Target, a cupin from Alphaproteobacteria: MKQIAATERIVANYKTAPYKAYIDADGREIPGQSFVQFDDTFPEGAGFTLYRMAPGSSSQPHEHTCHEQFFVIEGEVTDNDGYVYKAGDFVLLKTGTQHFSTTEKGATLVVFVRELERNL
Starting binder, a nanobody: QVQLQESGGGLVQAGGSLRLSCAASGSLSSIYVMGWYRQAPGKQRELVAAILSSGRAPYANSVKGRFTISRDNAANTVYLQMNSLKPEDTAVYYCNVLDRPGSDRADAYWGQGTQVTVSS

Folding the sequences together gives this model.
Amino acid sequence: MKQIAATERIVANYKTAPYKAYIDADGREIPGQSFVQFDDTFPEGAGFTLYRMAPGSSSQPHEHTCHEQFFVIEGEVTDNDGYVYKAGDFVLLKTGTQHFSTTEKGATLVVFVRELERNL
Amino acid sequence: QVQLQESGGGLVQAGGSLRLSCAASGSLSSIYVMGWYRQAPGKQRELVAAILSSGRAPYANSVKGRFTISRDNAANTVYLQMNSLKPEDTAVYYCNVLDRPGSDRADAYWGQGTQVTVSS
Repeated sequence: MKQIAATERIVANYKTAPYKAYIDADGREIPGQSFVQFDDTFPEGAGFTLYRMAPGSSSQPHEHTCHEQFFVIEGEVTDNDGYVYKAGDFVLLKTGTQHFSTTEKGATLVVFVRELERNL
Repeated sequence: QVQLQESGGGLVQAGGSLRLSCAASGSLSSIYVMGWYRQAPGKQRELVAAILSSGRAPYANSVKGRFTISRDNAANTVYLQMNSLKPEDTAVYYCNVLDRPGSDRADAYWGQGTQVTVSS
């Protein structure tokens, strides 16, 4: 059994991770949205990511082109229909769902999507 | 109970402007999000624009640059300034309010709708 090489292990804590600004498919920076993606075998913004929403921010209205799964690590997220996701919630949004999400106090999530969403 | 009073709809020529207003009243705790949706005949209701208490305002891509949402928090009133109107903007426009009585709940309210008709 060989040892894990230094370049084969990438680790960050969600509190201190190197979040970068989220740039959507239209080349627009989404205010208050940032993420960390280690796995570059997925398109930028896809795969398994840490995602941070600043207080008072919202996502762009969008449609999911695949299933989205996410886990709320910290804070809360409110969908435009009034549903509130709380810390500890593990969530599936099926392909074709459309929404935008908001946060009053900020939130940190783990998100998995196979491909990018479509802006509406 | 909560009441949403919409106004400002009507008939306008393509390229024209309209301003929609919606005043919220009644048993409201903390209005978090105010916004506008629209529904054309034979289509699903779609988001037009929303505005959070933080001032963040997500727009549908189809209206960006043409429509401006604003709110008067003292009057619990949301406005939609619609410029450069197109026939495809013809729809019933619905006011929507998310009231947030607590950190784990948001209650959604809807207006009765106001018709906007854009003639070519």

Nothing described here was made or assayed: the structures, the contacts and the binding effects are all computed predictions. Residues in both chains are numbered sequentially as shown, not by an antibody scheme.

The site lies across several strands of the cupin and the loops beside them. One part is apolar, built around Phe100 and Pro61. Next to it runs a polar stretch, Gly56, Ser57 and Ser58, with Ile30 and Pro31 nearby. On the other side lie Thr78, Asn80, Gly82 and Thr102, with charges from Glu76, Glu104 and Lys86.

The starting nanobody met this surface with all three CDRs and some framework. Leu47, Ala50 and Pro58 packed on Phe100, while Leu52 packed on the target's Ser58 and Thr102. Tyr32 reached Thr78, Thr102 and Glu104. In CDR3, Leu98 and Ala106 lay against Gly82, and Arg100 formed salt bridges with Glu76 and Glu104. The framework residue Asn61 bonded to Arg28 and Leu120.

## Step 1: P58S and L98K

The first step changed CDR2 and CDR3 together. Pro58 packed on the target's Pro61 and Phe100; Leu98 packed on Asn80 and Gly82. Serine is small and polar, and lysine is long and charged.

As a result of P58S and L98K, affinity was predicted to decrease sharply. The model gave no reliable placement for the variant, so its new contacts cannot be read. A likely reason is that both substitutions gave up apolar side chains that had been packed on the target. The starting design remained the template.

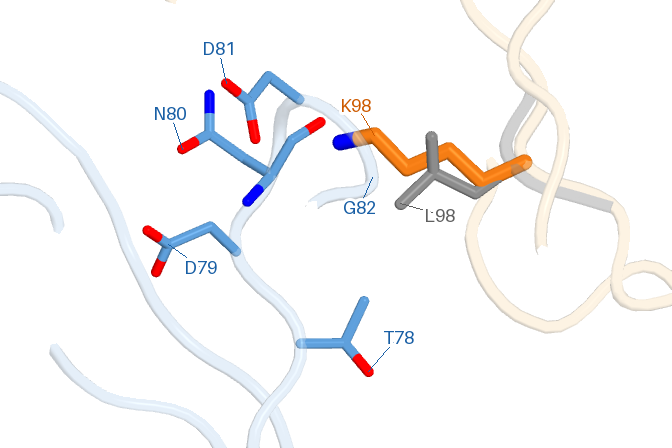
L98K laid onto the template's pose, with the old side chain in gray, the new one in orange and the target's Thr78, Asp79, Asn80, Asp81 and Gly82 in blue. Each close-up shows one of several predicted models, with close polar atoms joined by dashes; the description keeps to bonds found in a majority of the models.

## Step 2: L52S and Y59M

Both substitutions fell in CDR2. Leu52 packed on the target's Ser58 and Thr102. Tyr59 hydrogen-bonded to Gln60 through its own backbone, not its ring.

Predicted binding strength for the L52S and Y59M variant seemed far lower than for the template. Again no dependable pose emerged. Serine is too short and polar to replace leucine's packing, which may explain part of the drop, but the two changes were not separated. The template stayed as it was.

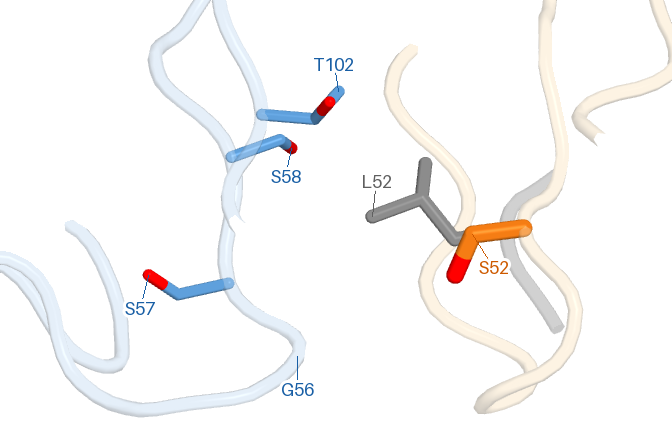
L52S laid onto the template's pose, beside the target's Gly56, Ser57, Ser58 and Thr102.

## Step 3: Y32K and R56I

Tyr32, in CDR1, packed on Thr78, Thr102 and Glu104, and its side chain hydrogen-bonded to Thr102 and to the backbone of Thr103 and Glu104. Arg56, in CDR2, packed on Ser57 and hydrogen-bonded to Ser58.

In the model, the variant with Y32K and R56I associated with the target about as readily as the template. Lys32 kept only Glu104, now through a salt bridge, and Ile56 still packed on Ser57. Arg100 lost its own salt bridge with Glu104. The new charge pair may have offset some of the lost tyrosine contacts. Neither substitution was carried forward.

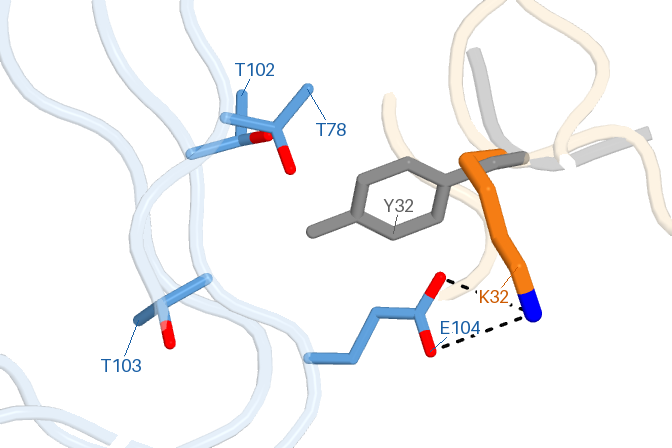
Y32K near the target's Thr78, Thr102, Thr103 and Glu104.

## Step 4: P58V

This step returned to position 58 in CDR2, with a single substitution. Pro58 still packed on the target's Pro61 and Phe100, and valine is also apolar and of similar size.

The predicted grip of the P58V variant on the target tightened. Val58 packed on the same two residues, while a few neighboring contacts disappeared, among them the hydrogen bond from Lys64 to Gln60. The contact list therefore does not explain the gain. Because the substitution was made alone, the credit is its own, and Val58 entered the template.

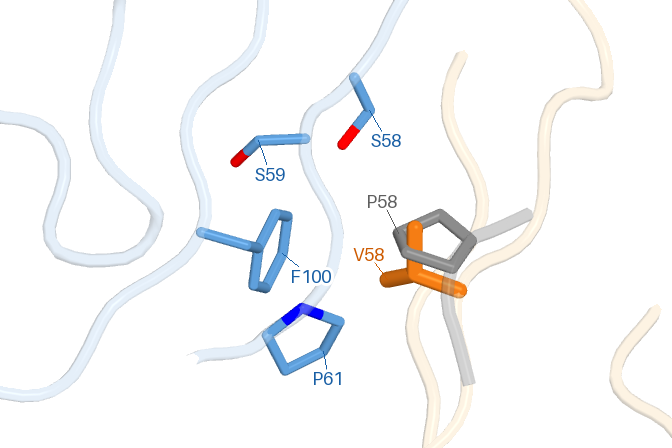
P58V near the target's Ser58, Ser59, Pro61 and Phe100.

## Step 5: L98Y and S103T

Both residues belong to CDR3. Leu98 packed on Asn80 and Gly82, and Ser103 made only slight contact with Glu76 and Val84. Tyrosine added an aromatic ring and a hydroxyl at 98; threonine added one methyl group at 103.

Carrying L98Y and S103T, the binder was predicted to bind far worse than the template. No trustworthy pose came out, so the contacts offer no explanation. The larger change in size was at 98, where a ring may have been too bulky. The template kept Leu98 and Ser103.

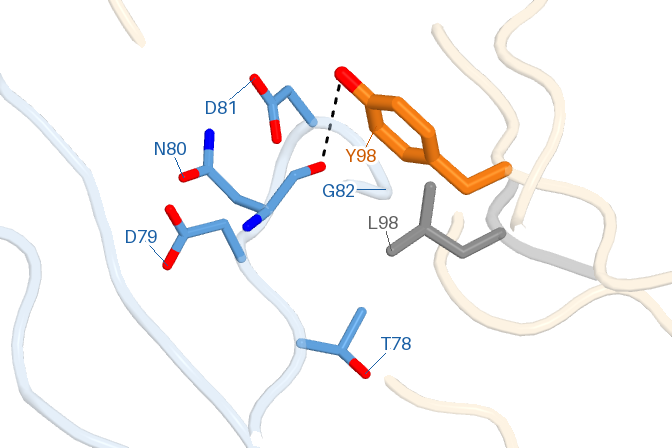
L98Y near the target's Thr78, Asp79, Asn80, Asp81 and Gly82.

## Step 6: A50I and V58W

These two CDR2 residues shared a neighbor. Ala50 packed on Phe100, and Val58 packed on Phe100 and Pro61. Both substitutions kept the apolar character and added bulk.

As a result of A50I and V58W, predicted affinity decreased by a large margin. The variant had no pose firm enough to interpret. One inference is that the space around Phe100 could not take so much extra volume, though which residue mattered more is unknown. Ala50 and Val58 stayed in the template.

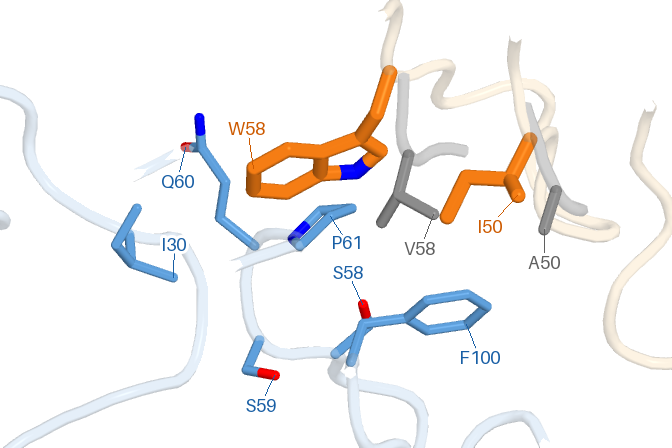
V58W and A50I near the target's Ile30, Ser58, Ser59, Gln60, Pro61 and Phe100.

## Step 7: V33L and R56Y

Val33, in CDR1, only brushed Phe100. Arg56, in CDR2, now had no more than light contact with Ile30, Pro31, Gly56 and Ser58. Leucine is slightly larger than valine, and tyrosine exchanged a charge for an aromatic ring with a hydroxyl.

Binding strength for the V33L and R56Y variant seemed higher than for the template, by prediction. Leu33 packed on Asn80 and Phe100. Tyr56 packed on Pro31, Gly56, Ser57 and Ser58, and its side chain hydrogen-bonded to the backbone of Pro31 and Ser58. The added packing surface is a plausible reason, shared between two substitutions that were not tested apart. Both entered the template.

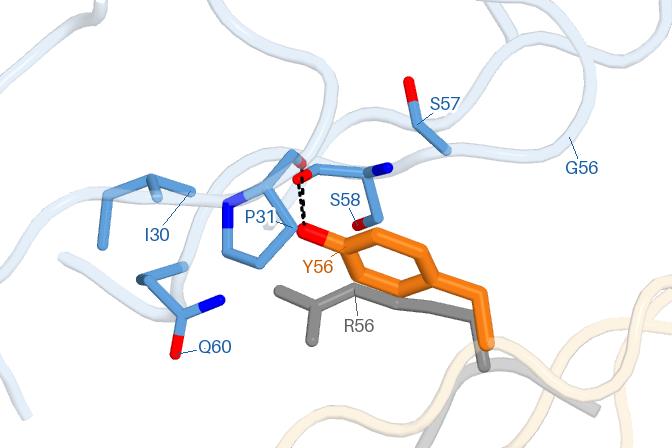
R56Y near the target's Ile30, Pro31, Gly56, Ser57, Ser58 and Gln60.

## Step 8: Y32K and V58P

Y32K came back, this time beside a return to proline at 58. Tyr32 still held its contacts with Thr78, Thr102, Thr103 and Glu104, and Val58 packed on Pro61 and Phe100.

The variant with Y32K and V58P was modelled as associating with the target far less readily than the template. Lys32 packed only on Glu104. Pro58 kept Pro61 and Phe100 and added the target's Ser58, but Tyr56 lost its hydrogen bonds to the backbone of Pro31 and Ser58. Arg100 also came close to Lys86, and that like-charge approach may have contributed. The template was unchanged.

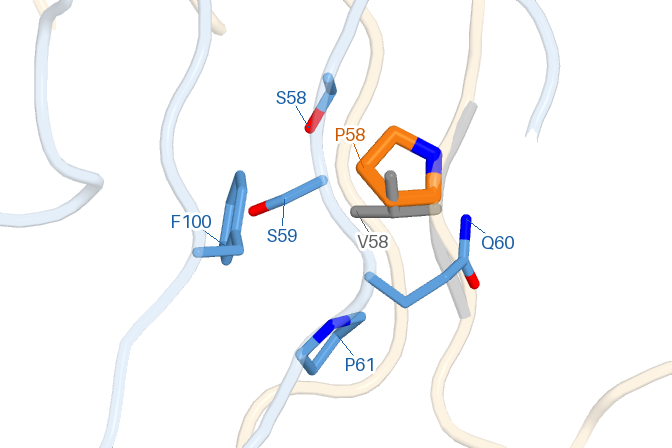
V58P near the target's Ser58, Ser59, Gln60, Pro61 and Phe100.

## Step 9: L52Y and V58N

Leu52 now packed on Gly56, Ser57 and Thr102, and Val58 on Pro61 and Phe100. The step put a larger aromatic residue at 52 and a polar amide at 58.

The predicted grip of the L52Y and V58N variant on the target loosened greatly. With no confident placement, the new contacts remain unknown. Asparagine is a poor match for the apolar surface of Pro61 and Phe100, which may be part of the reason. Neither substitution was kept.

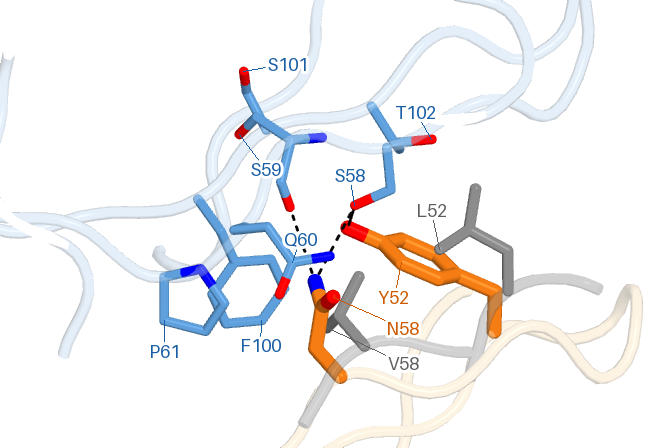
L52Y and V58N near the target's Ser58, Ser59, Gln60, Pro61, Phe100, Ser101 and Thr102.

## Step 10: Y56E and Y59S

Tyr56 packed on Pro31 and the Gly56 to Ser58 stretch, with hydrogen bonds to the backbone of Pro31 and Ser58. Tyr59 made only passing contact with Gln60, Pro61 and Leu120.

Carrying Y56E and Y59S, the binder was predicted to bind far worse than the template. Glu56 packed on Ser57 and hydrogen-bonded to Ser58, but its contact with Pro31 was gone. Ser59 still touched Pro61 and Leu120 lightly. Glutamate has no aromatic ring to cover this patch, a likely part of the loss. Tyr56 and Tyr59 remained in the template.

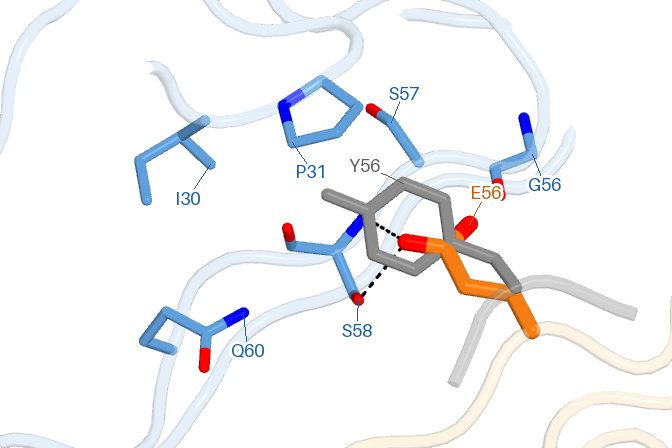
Y56E near the target's Ile30, Pro31, Gly56, Ser57, Ser58 and Gln60.

## Step 11: R105I and A106L

These neighbors sit late in CDR3. Arg105 made slight contact with Val84, and Ala106 packed on Gly82. The step removed a charge at 105 and enlarged the side chain at 106.

As a result of R105I and A106L, affinity was predicted to decrease plainly. Ile105 touched Gly82 and Val84 only lightly, and Leu106 packed on Thr78 instead of Gly82. Asp104 gained a salt bridge with Lys86, but Arg100 lost its hydrogen bond to Thr78. Leucine's extra size may have disturbed the close fit at Gly82. The template did not change.

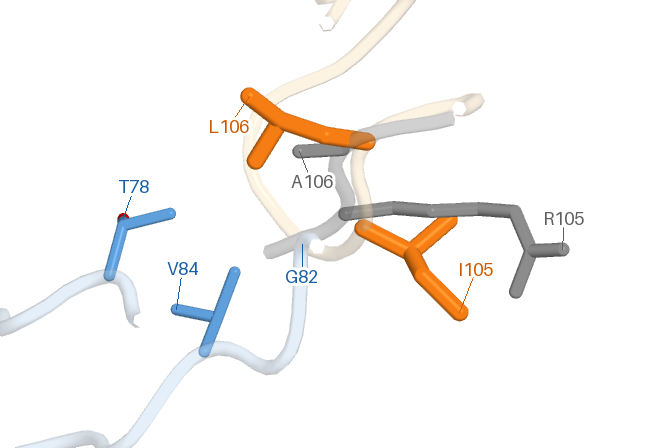
A106L and R105I near the target's Thr78, Gly82 and Val84.

## Step 12: R100K

One CDR3 residue changed here. Arg100 formed salt bridges with Glu76 and Glu104 and hydrogen-bonded to Thr78. Lysine has the same charge with a simpler end group.

Predicted binding strength for the R100K variant seemed level with the template. Lys100 kept both salt bridges and lost the hydrogen bond to Thr78, while Ala106 gained a backbone hydrogen bond with Gly82. Retaining the positive charge probably explains the small effect. Arg100 stayed in the template.

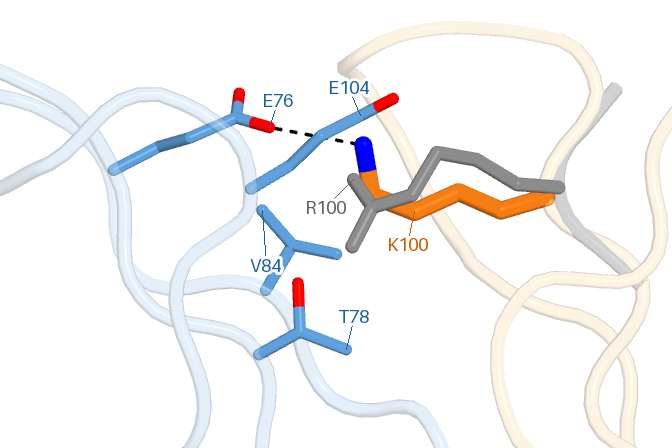
R100K near the target's Glu76, Thr78, Val84 and Glu104.

## Step 13: Y32R and Y56I

Two tyrosines were replaced. Tyr32 contacted Thr78, Thr102, Thr103 and Glu104; Tyr56 covered Pro31 and the stretch from Gly56 to Ser58.

In the model, the variant with Y32R and Y56I associated with the target far less readily than the template. Arg32 formed a salt bridge with Glu104, whereas Arg100 lost its own. Ile56 barely reached Gly56 and Ser57. Isoleucine has neither the ring nor the hydroxyl of tyrosine, which may account for some of the loss. Both tyrosines stayed.

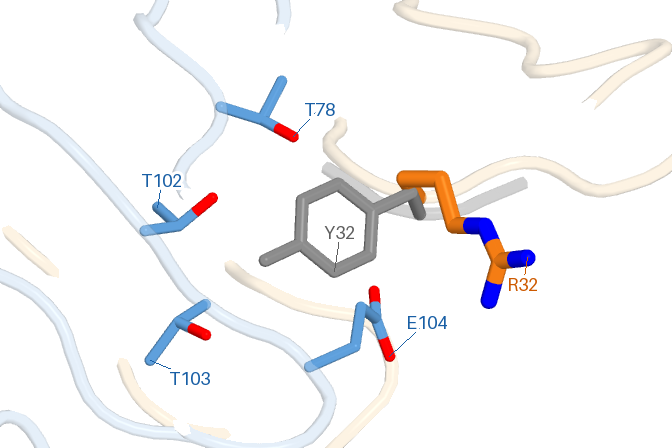
Y32R near the target's Thr78, Thr102, Thr103 and Glu104.

## Step 14: Y32G and P101S

Tyr32 still made its full set of contacts with Thr78, Thr102, Thr103 and Glu104. Pro101, in CDR3, had no steady contact with the target. Glycine removed the whole side chain at 32, and serine put a small polar residue at 101.

The grip of the Y32G and P101S variant on the target tightened, according to the prediction. Gly32 only grazed Glu104, and Ser101 touched nothing steadily. Leu33 gained packing on Thr102, Arg100 packed on Val84, and the backbone of Ser103 hydrogen-bonded to Lys86. Arg100 lost its bonds to Thr78 and Glu104. These exchanges do not clearly explain the gain, and the two substitutions were not separated. Both entered the template.

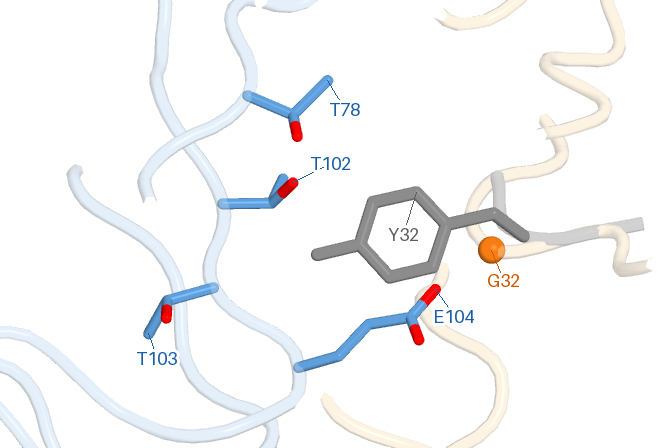
Y32G near the target's Thr78, Thr102, Thr103 and Glu104.

## Step 15: Y59F and A106S

Tyr59 lightly touched Pro61 and Leu120. Ala106 packed on Gly82 and shared a backbone hydrogen bond with it. Phenylalanine removed only a hydroxyl, and serine added one.

Carrying Y59F and A106S, the binder was predicted to bind like the template. Phe59 kept the same light contacts, and Ser106 kept both its packing and its backbone bond. Such small changes in size probably left the fit intact. The template kept Tyr59 and Ala106.

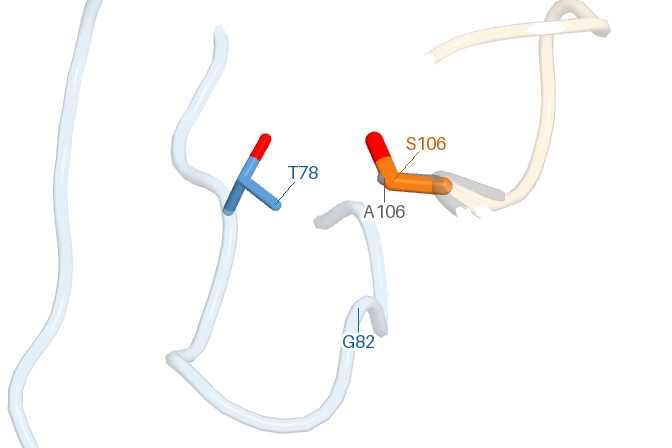
A106S near the target's Thr78 and Gly82.

## Step 16: L98Y and S103E

L98Y returned with a new partner. Leu98 packed on Asn80 and Gly82, and the backbone of Ser103 hydrogen-bonded to Lys86. Glutamate brought a negative charge close to that lysine.

As a result of L98Y and S103E, affinity was predicted to decrease greatly. Tyr98 packed on Asn80, Asp81 and Gly82 and hydrogen-bonded to the backbone of Asn80, and Glu103 formed a salt bridge with Lys86. Against that, Leu33 lost Thr102, Tyr37 lost its hydrogen bond to Asn80, and Ala106 no longer packed on Gly82. The bulkier ring may have displaced these neighbors, though the contacts do not settle it. The template was kept.

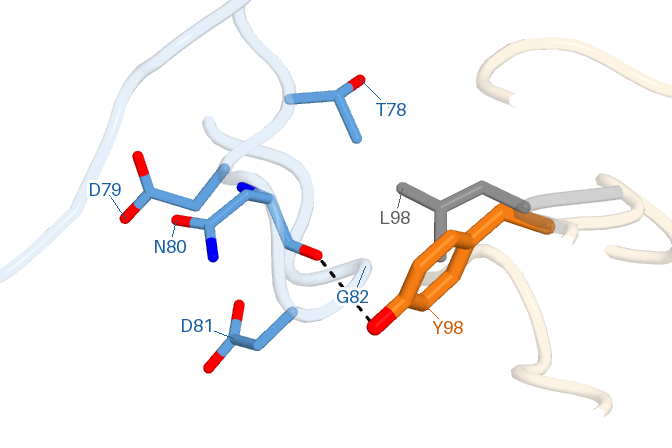
L98Y near the target's Thr78, Asp79, Asn80, Asp81 and Gly82.

## The final design

The best design overall was the template from step 14, with Y32G, V33L, R56Y, P58V and P101S. It was predicted to bind far better than the starting nanobody.

Final binder: QVQLQESGGGLVQAGGSLRLSCAASGSLSSIGLMGWYRQAPGKQRELVAAILSSGYAVYANSVKGRFTISRDNAANTVYLQMNSLKPEDTAVYYCNVLDRSGSDRADAYWGQGTQVTVSS

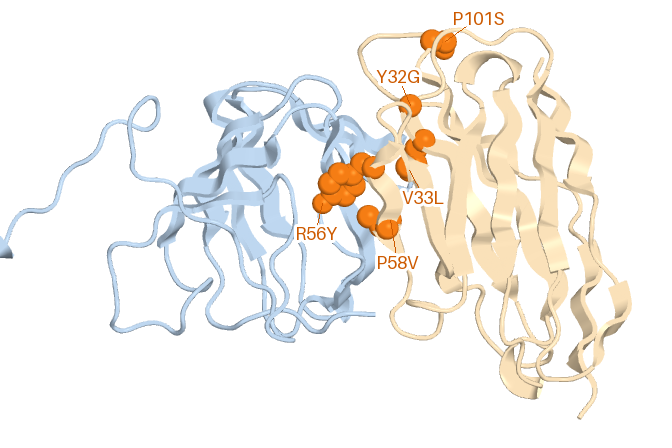
The whole final complex, with the target in pale blue, the binder in pale orange and the side chains that differ from the start as orange spheres.

## What this target wants from a binder

The predictions favor a compact apolar center on Phe100 and Pro61. Position 58 is the best supported: valine beat proline when tested alone, and serine, tryptophan and asparagine all appeared in much weaker variants, each with a partner. Ala50 and Leu52 are best left alone, since larger residues at either, or serine at 52, came with large predicted losses. Leucine at 33 suits the same area, although it arrived together with Tyr56.

Position 56 favors tyrosine, which can pack on Pro31 and the serine stretch while bonding to backbone. Glutamate and isoleucine in its place accompanied large losses, again in pairs.

In CDR3, position 98 favors leucine: lysine and tyrosine fared badly, always with another change. Position 100 needs a positive charge facing Glu76, and arginine and lysine were predicted to be equivalent there. Position 106 favors a small residue against Gly82, with alanine or serine acceptable and leucine doubtful.

Tyrosine at 32 is not required, despite its many contacts at the start; glycine was accepted alongside P101S, so its own share is unknown. That is also the broader caution: a longer list of contacts did not reliably mean stronger predicted binding. The changes to avoid are added bulk around Phe100 and Gly82, and polar or charged side chains where the binder packs on apolar surface.